The starting design is a nanobody that sits against the helices of a Streptomyces tetratricopeptide repeat protein, touching them with all three CDR loops and part of its framework.

Target: MLGEDNPHTLRTRNNLAFAHQSAGDLGQAIPLFKQTNEDIVRVLGDSHPATRAVAANLAAVLGARGTGGPTFKK

Starting nanobody: QVQLQESGGGLVQPGGSLRLSCIASGRTSDIDLVGWFRQVPGKERTFVSGIDWEDDSTYYVNSVKGRFTISRDRAKNTVYLQMNSLKPEDTAVYYCAAILFWGQLLYWGQGTQVTVSS

Predicted complex (target, then binder):
């Protein structure tokens, strides 16, 4: 395996996408979340807690185009 | 819960340097990444630099590469942003933020003002 599928790399990609989202840069955040979601489903499966977190992040950022921001903070 | 406290901001001339600190306390073992962000009044907050809490990998936006260095002291739970060759365009309130649980939680510090003025 080439290492890009490693869960730590996927976590880093998710966290960078989340950083851009939190700063309001949806143009960078959304493509990175989409790619990460596709990869994490393949690597860890649909039911893994990390996969569910990434899917939730993607759903939240797509909803933010029309409604609100990320999920609960603090 | 994670609490963050920034310090080190101030007034500096162009070309000068500042070192920002961000002390993290609370459940810091759960942190995935700490990032620095900055905000100019009337504009959105923008990501500047981040450090991965597990392996200390570092990330920078292009406008600060070569001038800013992020680092941490694991024993002190402190993240540093060394800012060299400062420009008036770097003037902003700088925030640190902690990202936990794959982006499910985020905590912000209170911010520290950096002003670069001749």
């Amino acid at each position: 395996m080439l290492g890009e599928d490693n869960p730590h790399t996927l976590r880093t990609r998710n966290n960078l996408a989340f950083a851009h989202q939190s700063a309001g840069d949806l143009g960078q955040a959304i493509p990175l979340f989409k790619q990460t979601n596709e990869d994490i489903v393949r690597v860890l499966g649909d039911s893994h807690p990390a996969t569910r977190a990434v899917a939730a992040n993607l759903a939240a950022v797509l909803g933010a185009r029309g409604t609100g921001g990320p999920t609960f903070k603090k | 819960q994670v609490q963050l406290q920034e310090s080190g901001g101030g007034l500096v001339q162009p070309g000068g340097s500042l070192r920002l600190s961000c002390i993290a306390s609370g459940r810091t073992s759960d942190i995935d990444l700490v990032g620095w962000f900055r905000q100019v009044p009337g504009k959105e907050r923008t990501f500047v630099s981040g450090i991965d809490w597990e392996d200390d990998s570092t990330y920078y936006v292009n406008s600060v590469k070569g001038r800013f260095t992020i680092s941490r002291d694991r024993a002190k739970n402190t993240v540093y942003l060394q800012m060299n060759s400062l420009k008036p365009e770097d003037t902003a309130v700088y925030y640190c933020a902690a990202i936990l649980f794959w982006g499910q939680l985020l905590y912000w510090g209170q911010g520290t003002q950096v002003t670069v003025s001749s």

With each chain numbered sequentially, binder W102 in CDR3 lies among target L10, R11, N14, I40, A50 and V54. Binder D32 in CDR1 forms a salt bridge with target R11, while CDR2 meets target H8, T12 and L16. All structures and outcomes here are computed, not measured.

What do G103->T and Q104->F do in CDR3?

Prediction: The mutant comes out far behind the start. Binder G103 only grazes the target, while Q104 hydrogen-bonds to target N57 and the A53 backbone. Phenylalanine cannot make those bonds, but the mutant has no reliable pose, and either mutation could be responsible.

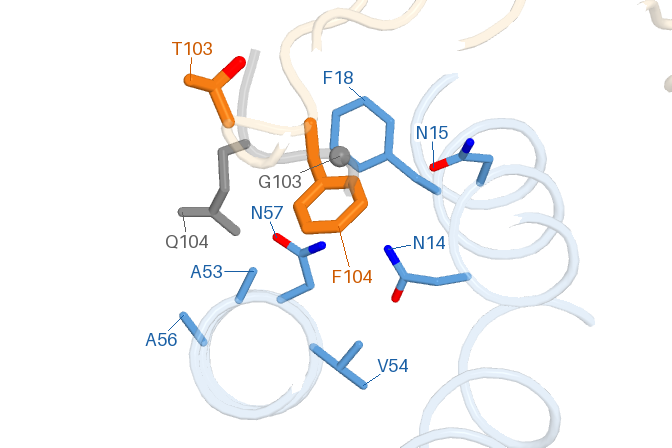
G103->T and Q104->F near target F18, A53 and N57, with old side chains gray, new ones orange and target residues blue. In every panel, a dashed line is a polar contact in that particular model; the text goes by what most predictions agree on, which may be fewer bonds.

How does W102->F fare?

Prediction: It falls behind the start. The smaller ring touches target A53 but gives up L10, I40 and the backbone hydrogen bond to N57, suggesting that tryptophan fills this site better.

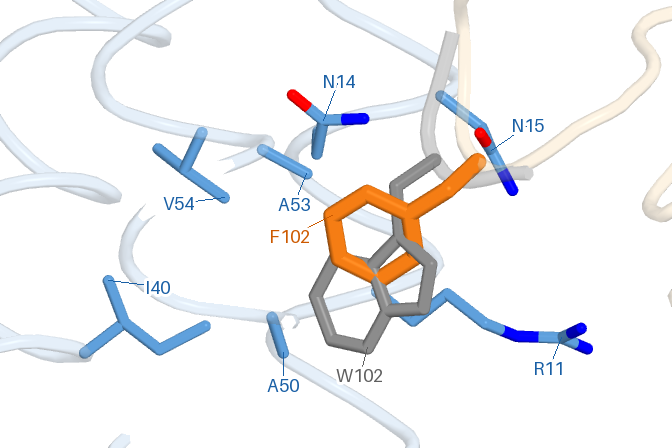
W102->F among target R11, N14, I40 and V54.

What about T58->A in CDR2 with L106->I in CDR3?

Prediction: The pair comes out ahead and becomes the running best. Binder position 58 has no consistent target contact either way, and both side chains at 106 rest against target F18. The contacts do not explain the gain.

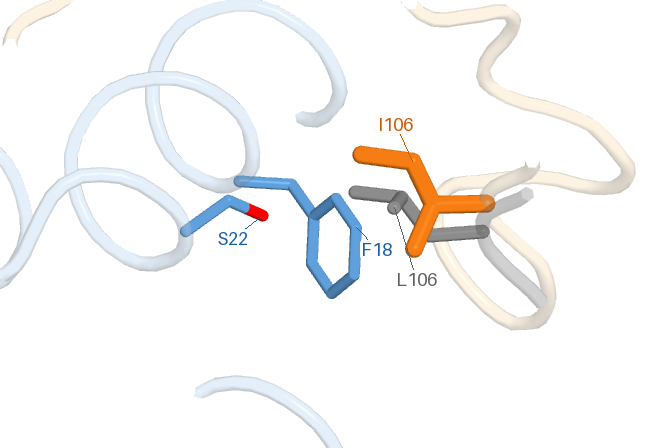
L106->I beside target F18 and S22.

What follows from I99->F and G103->N in CDR3?

Prediction: This mutant moves ahead, and both mutations are kept. Binder I99 touches target N15, F18 and A19, whereas F99 lies against the aromatic F18 and F72. Binder N103 hydrogen-bonds to target N15, as the glycine backbone does, and adds packing against F18. Better coverage of that ring may help, though the pose also shifts and neither mutation is tested alone here.

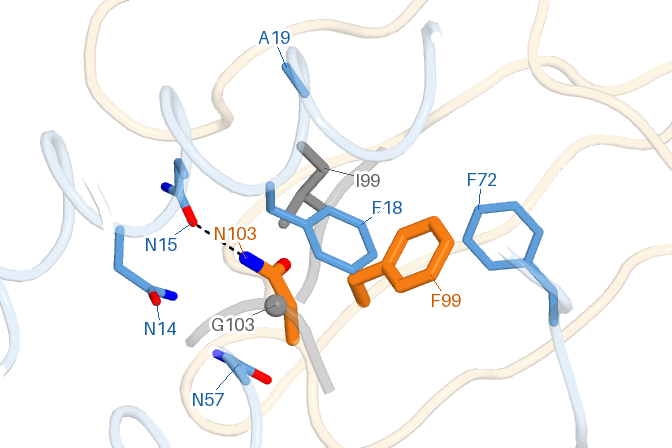
I99->F and G103->N near target N15, F18 and F72.

Where does I106->V land?

Prediction: It lands ahead and is carried forward. Binder I106 only brushes target F72, and the smaller valine only brushes K74, so the contacts offer no clear reason.

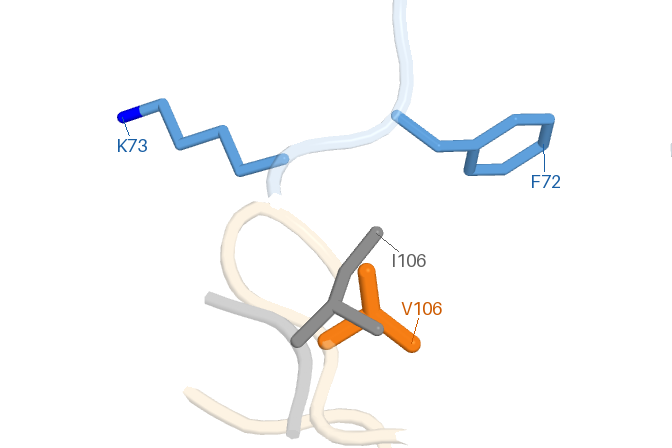
I106->V near target F72 and K73.

What happens with N103->G?

Prediction: The mutant drops far behind the running best. It cannot be placed with confidence, and it lacks the side chain that meets target N15 and F18. Although earlier designs accommodate glycine, this one seems to need the packing or reduced flexibility that a side chain brings.

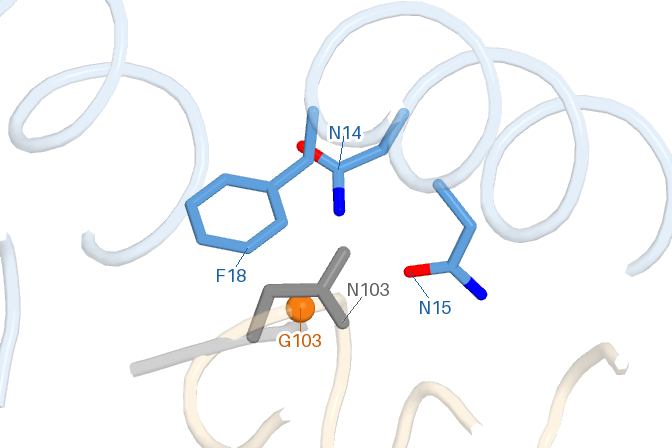
N103->G beside target N14, N15 and F18.

How do D52->Y and W102->A fare together?

Prediction: They come out far behind, without a dependable pose. Binder D52 in CDR2 hydrogen-bonds to target N15, where tyrosine may be too bulky, and alanine cannot fill the tryptophan's largely nonpolar site. Either could account for the result.

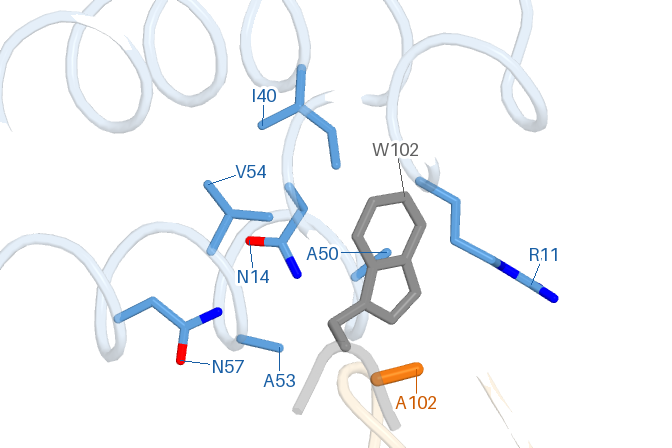
W102->A, overlaid on the earlier design's pose, among target R11, I40 and V54.

And E54->T with W102->E?

Prediction: This pair also trails far behind, and its placement is uncertain. Binder E54 hydrogen-bonds to target H8, which threonine may not reach. Glutamate at 102 would bring a charge close to target I40, A50 and V54, a plausible cost that is not isolated here.

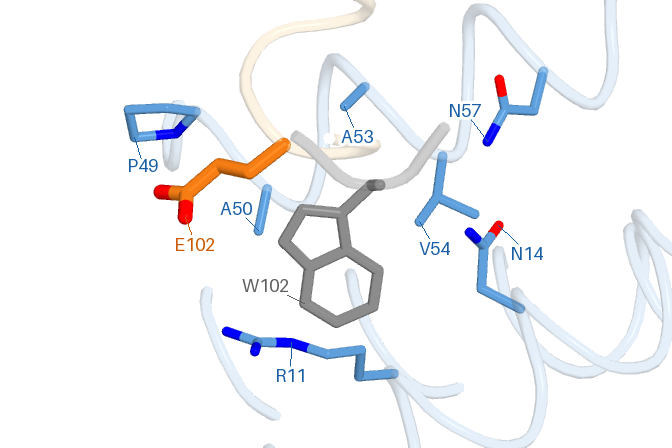
W102->E, overlaid on the earlier design's pose, near target R11, A50 and V54.

What do E54->Y and N103->L bring?

Prediction: They come out ahead and join the running best. Binder Y54 trades the hydrogen bond to target H8 for packing across H8 and T12. Binder L103 gives up the bond to target N15 and lies against N14 and F18. Together they suggest that packing can outweigh these polar contacts.

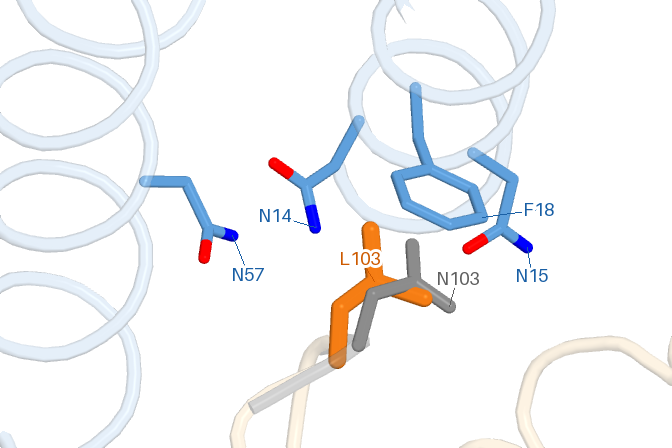
N103->L beside target N14, N15 and F18.

What is the effect of L33->S with F99->L?

Prediction: The mutant ends far behind, with no trustworthy pose. In the running best, binder L33 in CDR1 touches target N15 and F18, and binder F99 touches F18 and F72. Both replacements are smaller and serine is polar, so the nonpolar cover over F18 probably suffers.

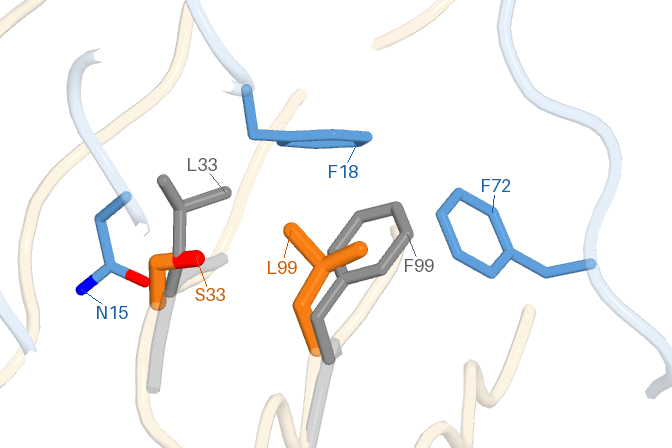
L33->S and F99->L, overlaid on the earlier design's pose, near target N15, F18 and F72.

How does D32->T compare?

Prediction: It falls far behind. Threonine keeps the backbone hydrogen bond to target N15 and touches R11, but a neutral side chain cannot form the salt bridge. The lost charge is the likely cause, although contacts with target A23 and N14 also disappear elsewhere.

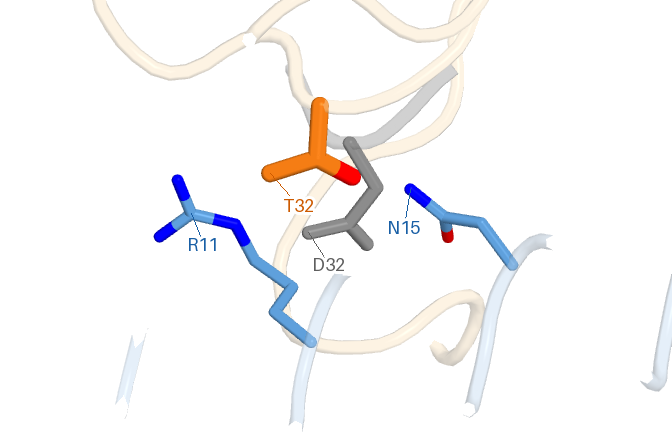
D32->T beside target R11 and N15.

What about D52->Y and Y59->I in CDR2?

Prediction: These put the mutant far behind and leave its pose unresolved. Binder D52 touches target T12 and hydrogen-bonds to N15, while binder Y59 covers L16 and A19. Crowding at 52, loss of the ring at 59, or both may spoil the fit.

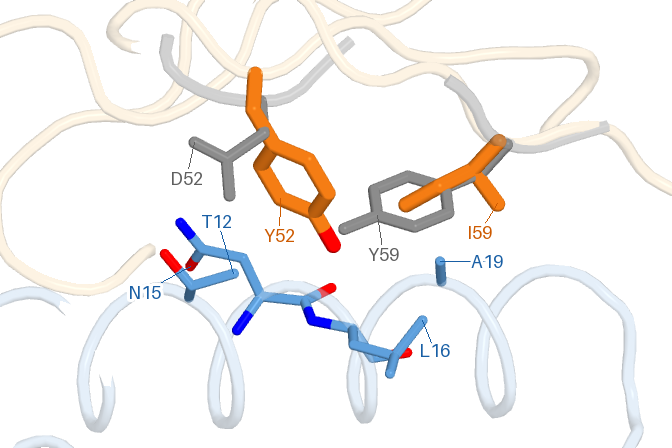
D52->Y and Y59->I near target T12, N15, L16 and A19.

Where do L103->G and V106->I leave the design?

Prediction: It comes out far behind. Binder L103 rests against target N14 and F18, whereas glycine merely skims F18. At 106, a faint touch on target K74 disappears. Lost packing at 103 fits the earlier glycine result, but isoleucine has also trailed valine at 106, so both may contribute.

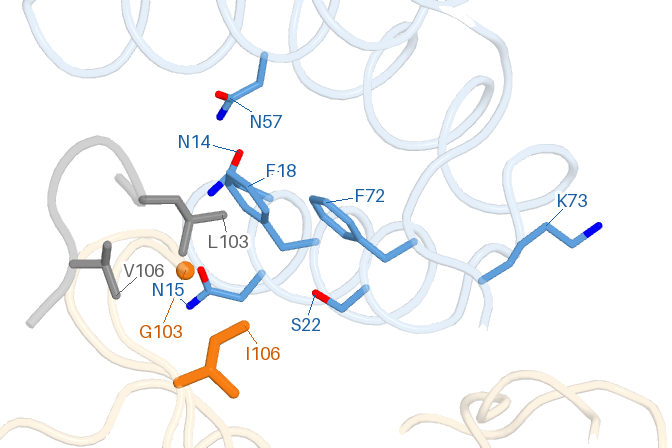
L103->G and V106->I near target N14, F18 and F72.

What does D32->S do?

Prediction: Serine leaves the mutant far behind, with no convincing placement. Like threonine, it can hydrogen-bond but cannot pair charges with target R11, which strengthens the inference that the salt bridge matters.

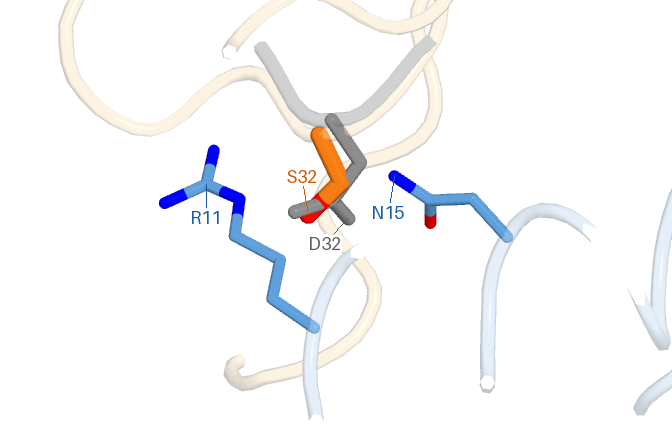
D32->S beside target R11 and N15.

How do D52->F and Y59->F perform?

Prediction: They land far behind, in a shifted pose. Binder F52 touches target N15 and A19 but lacks the aspartate's hydrogen bond, and binder F59 keeps A19 while losing L16. Binder D32 and L33 also lose contacts with target N15, suggesting that the disturbance spreads to CDR1.

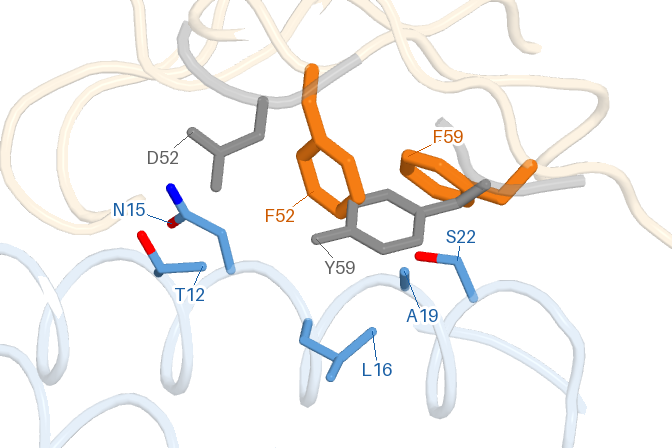
D52->F and Y59->F near target T12, N15, L16 and A19.

What comes of Y59->V with V106->W?

Prediction: The mutant is far behind and cannot be positioned reliably. Valine may be too short to cover target L16 and A19, while tryptophan adds considerable bulk where binder V106 only grazes target K74. Their effects cannot be separated.

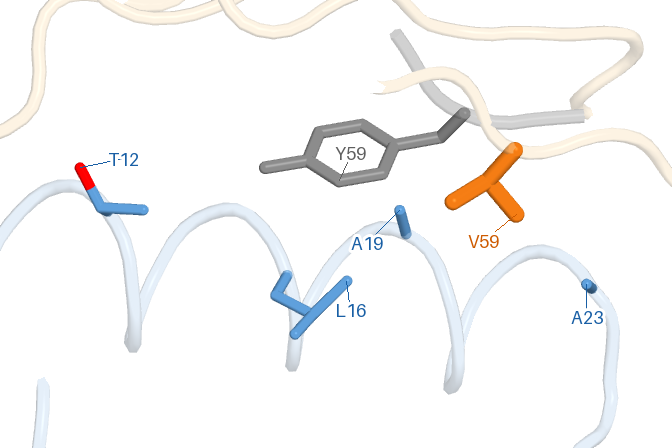
Y59->V near target T12, L16, A19 and A23.

The best design overall carries E54->Y, T58->A, I99->F, G103->L and L106->V, and comes out far ahead of the start in the prediction, with a confidently modelled interface.

Final nanobody: QVQLQESGGGLVQPGGSLRLSCIASGRTSDIDLVGWFRQVPGKERTFVSGIDWYDDSAYYVNSVKGRFTISRDRAKNTVYLQMNSLKPEDTAVYYCAAFLFWLQLVYWGQGTQVTVSS

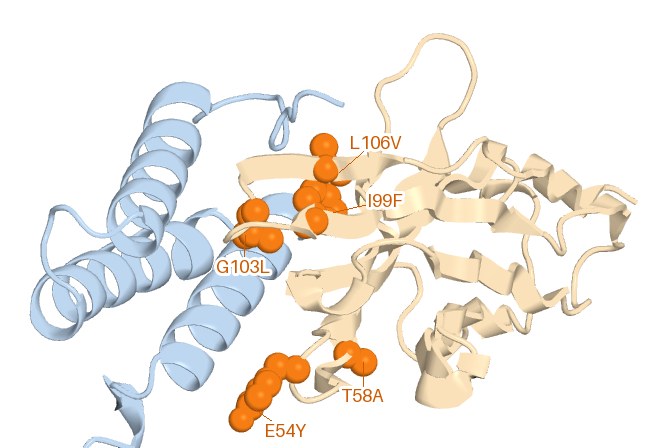
The whole final complex, with the target pale blue, the binder pale orange and side chains that differ from the start as orange spheres.

Against this target, the predictions favor broad packing supported by well-placed polar groups. In CDR3, that means tryptophan at 102, reaching target L10, I40 and V54. Around target F18, they favor the nonpolar binder residues L33, F99 and L103, with F99 also meeting target F72. The clearest polar preference is aspartate at binder 32, opposite target R11.

The favored design also has binder D52 hydrogen-bonding to target N15, binder Q104 to target A53 and N57, and tyrosines at 54 and 59 lying along target H8, T12, L16 and A19. Evidence for these positions, as for 33 and 99, comes only from paired mutations. At binder 106, valine is preferred to isoleucine for reasons that remain unclear.

The predictions argue against neutralizing position 32, shrinking 102, or returning 103 to glycine once F99 is present. More tentatively, they disfavor a charge at 102, aromatic rings at 52 and smaller branched side chains at 59.